# A helical minibinder against a tick CCHC-type domain protein

The target was a CCHC-type domain-containing protein from the cattle tick Rhipicephalus microplus, and the sequence used may represent a single domain. The site combined a stretch of strands with several loops rich in arginine and glycine.

Target sequence: MTIRIPARRNPHVRFSGVDPDLGPEEFLRLLDERNPTLQIGVDISKVKVTFRERGGTKAYVVEVDPEAFRRIMASPRLSVGWTMVHASEDLHVPTCTFCASYGHGRSSCPTAADPTKAVCTKCGAEGHVGAACPVRMGDATVCCAACRRVGLEAVGHPTGFSGCPLLQEKVARLRARTHYGGA

Starting minibinder, 71 residues in three helices: NIFDFDMPENQADDLDNLISLSERLRRDGNDREYDFLYNEIYNFFYEYYDYLSDDQVEEIRDFFYYYLYYQ

Modelled complex:
């Protein structure tokens, strides 16, 4: 019997509260300069995602090596330029906005070539995407198609909602295959 | 269209839907609708961020920023 160990992914850190005028390369440089004991490795760390946050700050998601991740999470309030940022783990599960499925993104969706195969992330109906849905949030017809397919509680939340029980299960699996280093 | 990058036609239709939703919510959105829009934008563009230049990411962010953060 041959046993294969699946490739593990590097951990991702979400840095929130970032000055909105601070670009990704300057952010990494300042993070490293102000926090040298973290040994971020700016040449090997990679800003994966940028967001604007409510209140006007921004967040960066950065892939880091496991040892840097452990150092960051041991002291997650960090000086960057003139501000303090907060670090937390980012565990993004790919969520398809075309077919309301977890595990793949929109660009790799197997059914997206046929627009009649759309499944709404808001109401779970076929034939339109959530961004085109006339249903308002809070309506009784809001429904997670992903939860419905597997028999979980689907009514009352859209696909992609942070409290979605299927999403939370997928997040736990993603965490299980992440390489955090150490022993 | 303010987005200057190649996108397959069916994905461009989904982007047009995101733009239309943001315009509809400009005067008639609530916190739950903005949260939904935010998640749709986040999930639609997440895997593109590896392929987009910093300028393209800023264009996406600046376009939707008004509807997400200045209501």
């Amino acid at each position: 019997m041959t046993i294969r160990i699946p490739a593990r992914r590097n951990p991702h850190v979400r840095f929130s509260g970032v000055d909105p005028d601070l670009g990704p390369e300057e952010f990494l440089r300042l993070l490293d300069e102000r926090n040298p004991t973290l040994q971020i490795g700016v040449d090997i760390s990679k800003v994966k995602v940028t967001f604007r946050e409510r209140g006007g700050t921004k967040a960066y998601v950065v892939e880091v090596d496991p040892e840097a991740f452990r150092r960051i999470m041991a002291s997650p309030r960090l000086s960057v330029g003139w501000t303090m940022v907060h670090a937390s783990e980012d565990l993004h599960v790919p969520t398809c906005t075309f077919c309301a499925s977890y595990g793949h993104g929109r660009s790799s969706c197997p059914t997206a070539a046929d627009p009649t195969k759309a499944v709404c992330t808001k109401c779970g109906a076929e034939g339109h995407v959530g961004a085109a849905c006339p249903v308002r949030m809070g309506d009784a017809t809001v429904c997670c198609a992903a939860c419905r397919r597997v028999g979980l509680e689907a009514v009352g939340h859209p696909t992609g909602f942070s409290g979605c029980p299927l999403l939370q299960e997928k997040v736990a699996r993603l965490r299980a295959r992440t390489h955090y280093g150490g022993a | 269209n303010i987005f200057d990058f190649d996108m397959p036609e069916n994905q461009a239709d989904d982007l047009d839907n995101l733009i239309s939703l943001s315009e509809r919510l400009r005067r008639d959105g609530n916190d739950r609708e903005y949260d939904f829009l935010y998640n749709e934008i986040y999930n639609f563009f997440y895997e593109y961020y590896d392929y987009l230049s910093d300028d393209q990411v800023e264009e996406i962010r600046d376009f939707f920023y008004y509807y997400l953060y200045y209501q």

All structures and shifts in binding described here were computed, and none was measured experimentally. Each mutant was made from, and compared with, the working design, meaning the best design up to that point. All changes were to the binder.

## The target's loops and the binder's central helix

Asp28Gln sent computed binding sharply down. Asp28, in the loop after the binder's first helix, had formed a salt bridge and a backbone hydrogen bond with target Arg136. The mutant could not be placed reliably on the target, perhaps because neutral glutamine cannot supply that charge pairing.

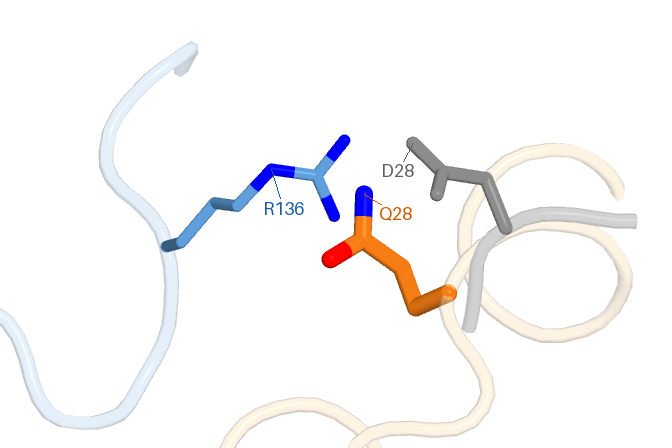
Asp28Gln overlaid on the earlier pose near target Arg136, with the old side chain gray, the new one orange and target residues blue. Only one of the repeated predictions is pictured each time, with dashes for its possible hydrogen bonds; some don't hold up in repeat predictions, and the text doesn't count them.

With Asn43Leu and Asp54Ile together, the modelled interaction got stronger, and this mutant became the working design. In the central helix, Asn43 had rested against target Thr95, whereas leucine reached both Thr95 and Thr97. In the third helix, Asp54 had only grazed target Pro24, and isoleucine settled against it. Binder Phe36 and Asn39 also gained contact with target Phe161, and binder Tyr38 with target Arg54. Nonpolar side chains plausibly suited the threonine methyl groups and proline ring, although neither change was tested alone.

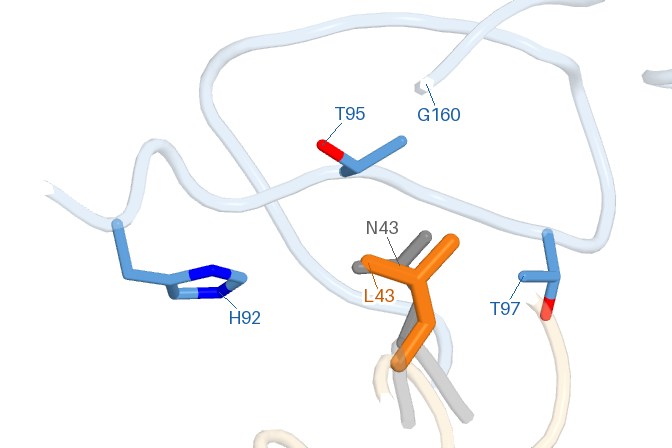
Asn43Leu with target His92, Thr95, Thr97 and Gly160.

Glu33Asp raised computed binding and was carried forward into the working design. Near the start of the central helix, glutamate had formed a salt bridge with target Lys122. Aspartate paired with target Arg136 instead and kept the hydrogen bond to the backbone of target Met137. Binder Asn30 gained a bond to that backbone too, and binder Asn17 gained contact with target Ala131, while binder Tyr38 and Tyr42 lost some contacts. The shorter acid may have fitted this loop more closely.

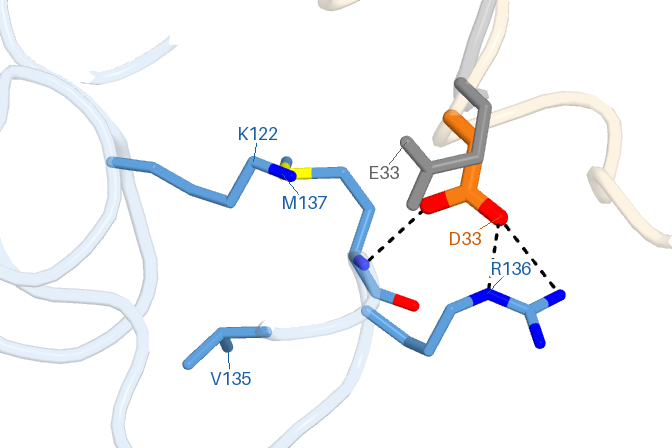
Glu33Asp with target Lys122, Arg136 and Met137.

The Asp14Glu mutant was expected to be a much weaker binder. Asp14, in the first helix, had lain against target Arg106 in a salt bridge, and with glutamate no dependable binding arrangement emerged. Since the charge was unchanged, side-chain length probably mattered.

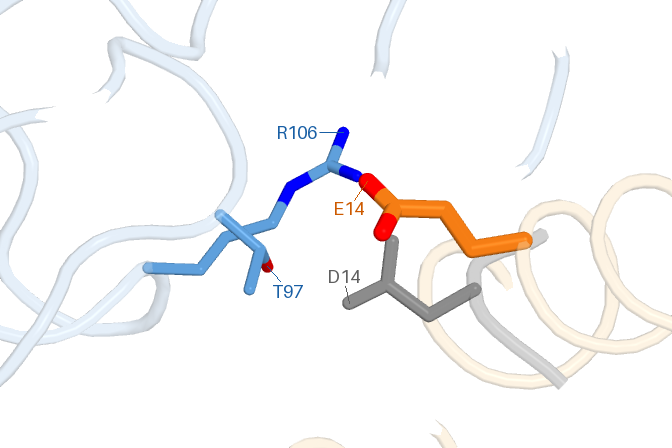
Asp14Glu overlaid on the earlier pose beside target Thr97 and Arg106.

Tyr38Glu left computed binding essentially unchanged and was not kept. This central-helix tyrosine had only brushed target Arg14, and glutamate found no lasting partner, suggesting that the position contributed little.

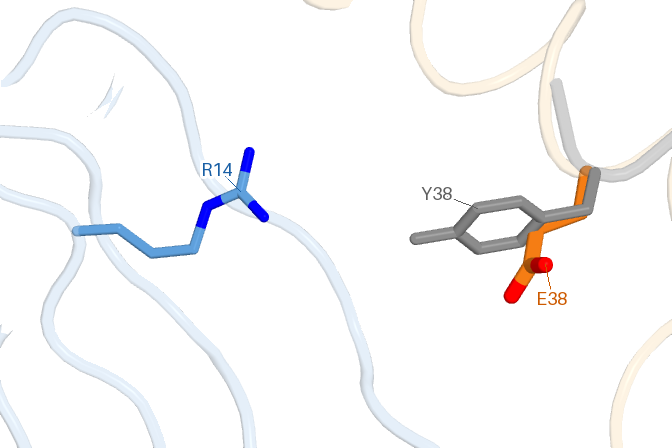
Tyr38Glu near target Arg14.

## Around target Ala131, Met137 and Arg106

Combining Asn17His with Glu58Ser made the modelled interaction far weaker. Asn17, in the first helix, had leaned on target Ala131, while Glu58, in the third, had no consistent target contact. The mutant's placement was uncertain. A histidine ring might have crowded the target, or serine might have destabilized the binder's helix, but the two effects could not be separated.

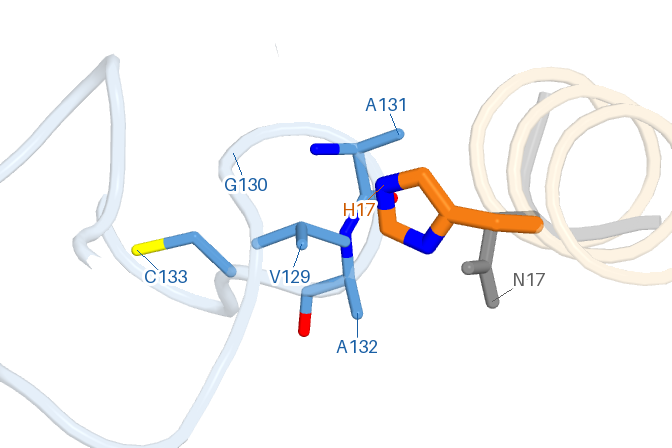
Asn17His overlaid on the earlier pose near target Val129, Gly130, Ala131 and Ala132.

For Asn17Glu with Tyr38Glu, computed binding stayed about level, and the working design was retained. Position 17 exchanged its contact with target Ala131 for a salt bridge to target Arg106, and Glu38 only skimmed target Arg54. Binder Asp33 and Tyr69 lost packing against target Arg136 and Glu53, respectively, which may have offset the new charge pair. Asparagine did not appear essential at position 17.

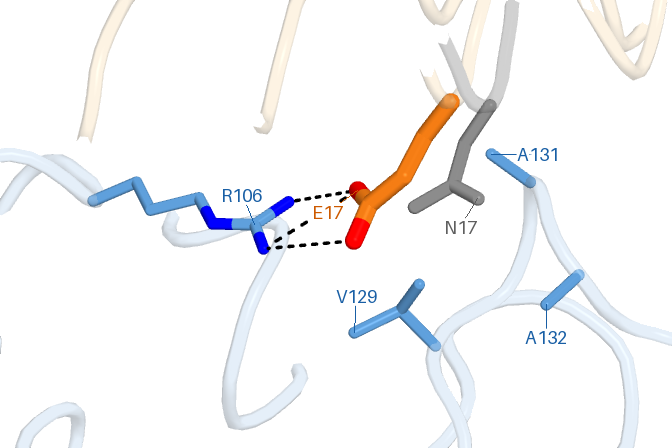
Asn17Glu with target Arg106, Val129, Ala131 and Ala132.

Asp33Gly and Phe36Gly together brought a steep fall in computed binding. Asp33 had engaged target Arg136 and Met137, and the Phe36 ring had nestled among target Lys122, Gly130, Met137, Pro158 and Phe161. No convincing complex was predicted for the mutant. Glycines remove those side chains and tend to loosen a helix, so either effect could have contributed.

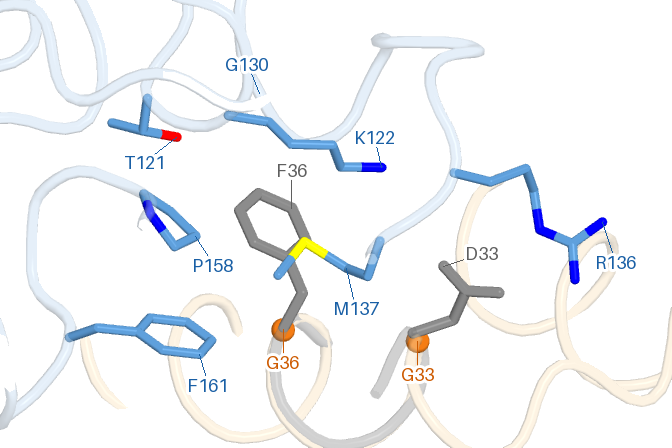
Phe36Gly and Asp33Gly overlaid on the earlier pose among target Lys122, Arg136, Met137, Pro158 and Phe161.

Asp14Glu paired with Asp31Arg greatly weakened the modelled interaction, leaving the binder without a clear placement. Asp31, in the central helix, had no regular partner on the target. Disturbing the salt bridge from Asp14 to target Arg106 seemed explanation enough, given the result for Asp14Glu alone.

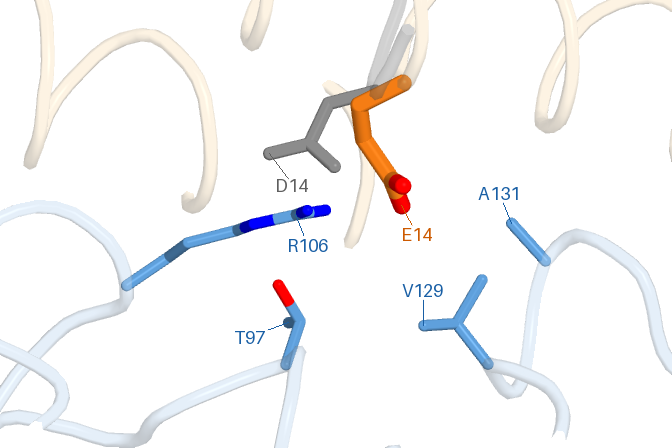
Asp14Glu overlaid on the earlier pose with target Thr97, Arg106, Val129 and Ala131.

## The target's Gly105 to Ser107 loop

The mutant carrying Arg32Ala and Glu47Asp, both in the central helix, was expected to be a weaker binder. Alanine still touched target Met137, as arginine had. Like glutamate, aspartate lay along target Gly105, Arg106 and Ser107, hydrogen bonding to the loop backbone and the serine. Contacts from binder Asn17 to target Ala131 and from binder Tyr69 to target Glu53 disappeared, but those at the changed positions did not explain the decline.

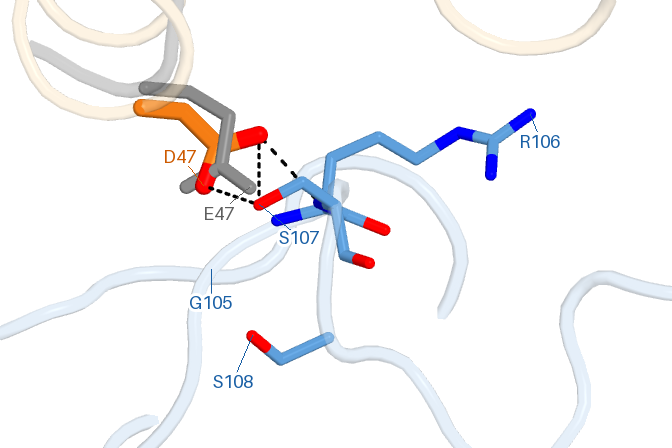
Glu47Asp against target Gly105, Arg106, Ser107 and Ser108.

When Glu47Asp came with Val57Leu, computed binding went down. Aspartate again preserved the loop contacts. In the third helix, Val57 had made glancing contact with target Thr50, and leucine had no steady partner. Binder Arg61 gained contact with target Thr50, while binder Asn30 and Tyr49 lost their links to target Met137 and Val47, respectively. The shorter acid, shared by both mutants, may have pulled the binder out of register, but it was never tested alone.

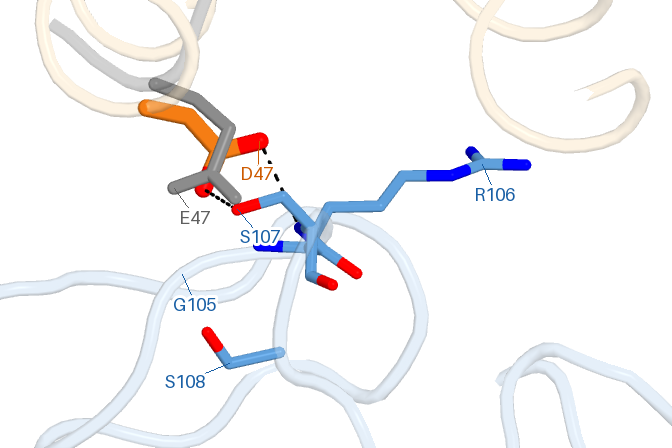
Glu47Asp beside the target loop from Gly105 to Ser108.

Tyr48Phe made the modelled interaction much weaker, with no trustworthy docking. This central-helix tyrosine had scarcely reached target Arg106, so its contacts did not account for the cost of removing the hydroxyl group.

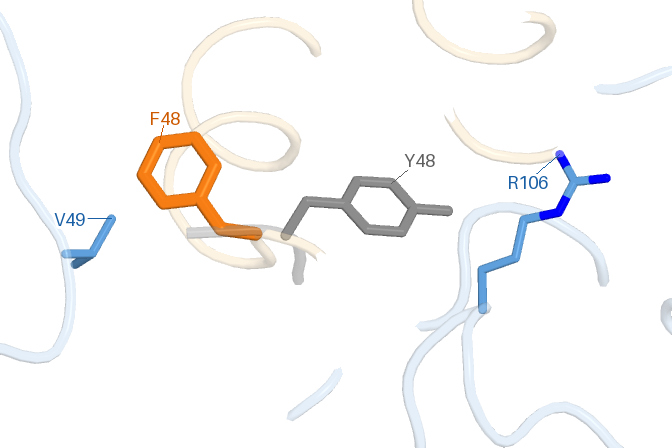
Tyr48Phe overlaid on the earlier pose near target Val49 and Arg106.

## Along the target's strands

Computed binding dropped heavily with Tyr49Arg. Near the end of the central helix, the tyrosine had covered target Val47, Lys48 and Val49, whereas the mutant had no well-defined position. Arginine probably matched the valines poorly and brought positive charge close to the lysine.

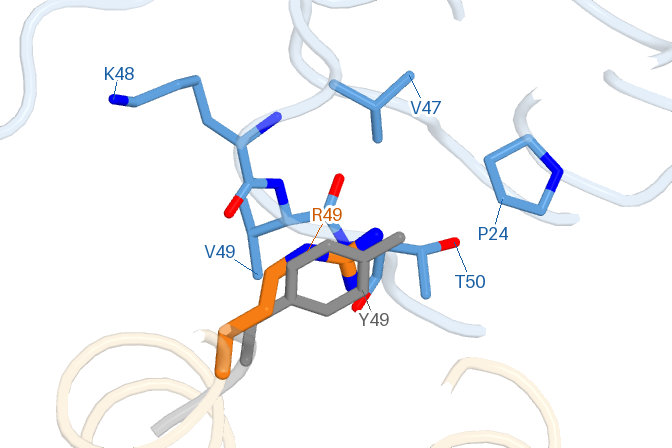
Tyr49Arg overlaid on the earlier pose along target Val47, Lys48 and Val49.

Arg61Ala was predicted to give a far weaker binder. Arg61, in the third helix, had lain against target Phe51 and Arg52, despite the nearby positive charges of target Arg52 and Lys58. Alanine removed the like charge, yet no reliable complex emerged. The long side chain's packing may have outweighed any repulsion.

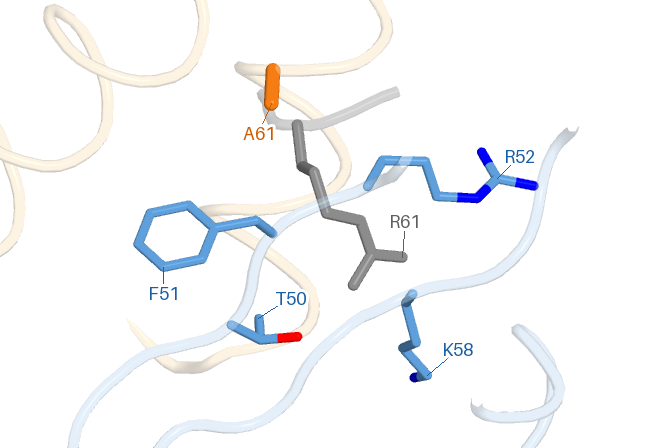
Arg61Ala overlaid on the earlier pose with target Thr50, Phe51, Arg52 and Lys58.

With Asp14Glu and Val57Leu combined, computed binding fell a long way, and the binder's position was unresolved. Val57 had been marginal beside target Thr50, whereas Asp14 had paired with target Arg106. Asp14Glu was the likelier cause, as every mutant containing it fared similarly.

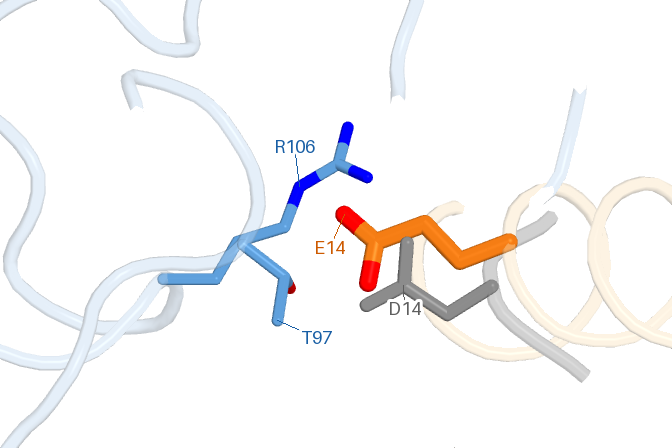
Asp14Glu overlaid on the earlier pose next to target Thr97 and Arg106.

Asp33Glu with Tyr65Asn left the modelled interaction much weaker, and the binder docked differently. Position 33 moved from target Arg136 and Met137 to target Phe51 and Arg52. Tyr65, in the third helix, had contacted target Arg52 and hydrogen bonded to the backbone of target Gly56, but asparagine ended up against target Ala131. Glu33 had supported the original arrangement earlier, which pointed to the loss of Tyr65 as the reason for the shift.

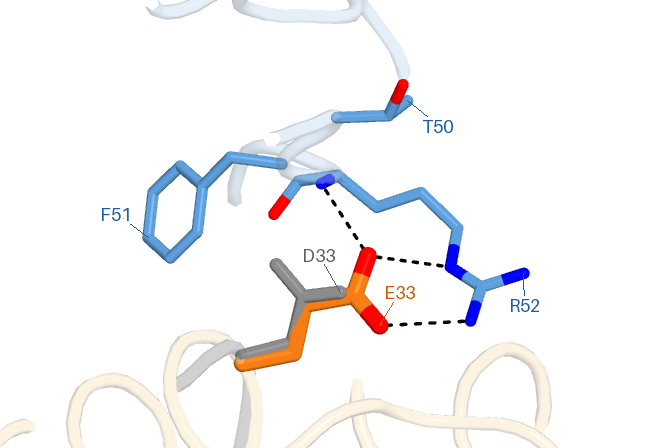
Asp33Glu near target Thr50, Phe51 and Arg52, with the old binder overlaid on the new pose.

Tyr46Asn lowered computed binding severely. This central-helix tyrosine had sat against target Val49, Phe51 and His92 and hydrogen bonded to target Asp90. The mutant could not be docked with confidence, probably because asparagine lacked both the ring's surface and its reach.

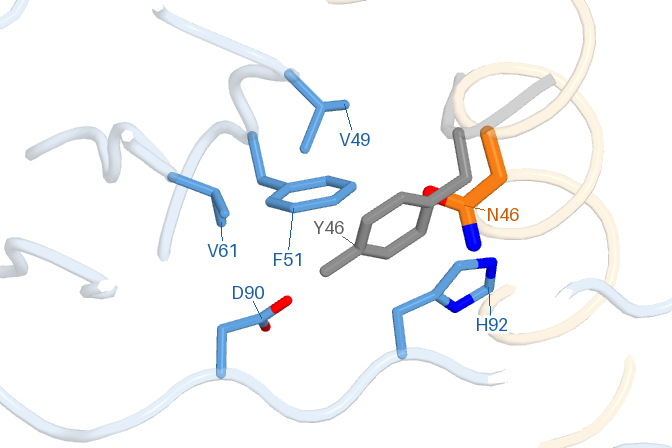
Tyr46Asn overlaid on the earlier pose among target Val49, Phe51, Asp90 and His92.

## The whole interface

The best design carried Glu33Asp, Asn43Leu and Asp54Ile. Its interface was confidently predicted, and it was expected to be a far stronger binder than the starting design.

Final sequence: NIFDFDMPENQADDLDNLISLSERLRRDGNDRDYDFLYNEIYLFFYEYYDYLSIDQVEEIRDFFYYYLYYQ

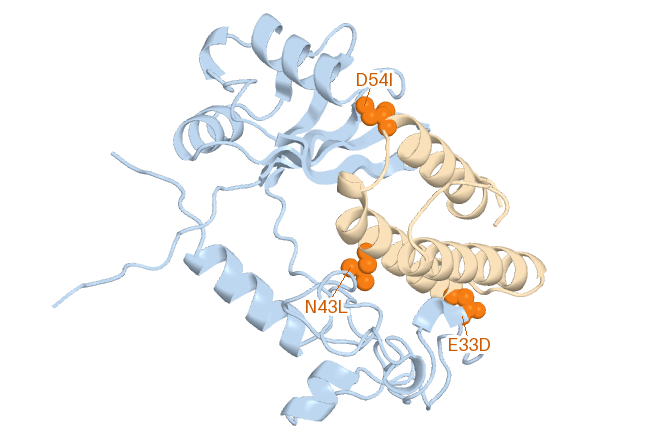
The final complex, with the target pale blue, the binder pale orange and the side chains changed by Glu33Asp, Asn43Leu and Asp54Ile as orange spheres.

Against the target's arginine-bearing loops, the predictions favored acids of particular lengths: aspartate at binder positions 14, 28 and 33 and, less certainly, glutamate at 47. They favored nonpolar side chains at 43 and 54, tested only as a pair, and supported keeping Phe36, which was only removed alongside Asp33. Along the strands they favored the binder's large Tyr46, Tyr49, Arg61 and Tyr65, and Tyr48 was preferred despite its slight contact. Positions 17 and 38 accepted glutamate without benefit. The predictions argued against lengthening Asp14, neutralizing Asp28, shrinking the large packing side chains or putting arginine at position 49.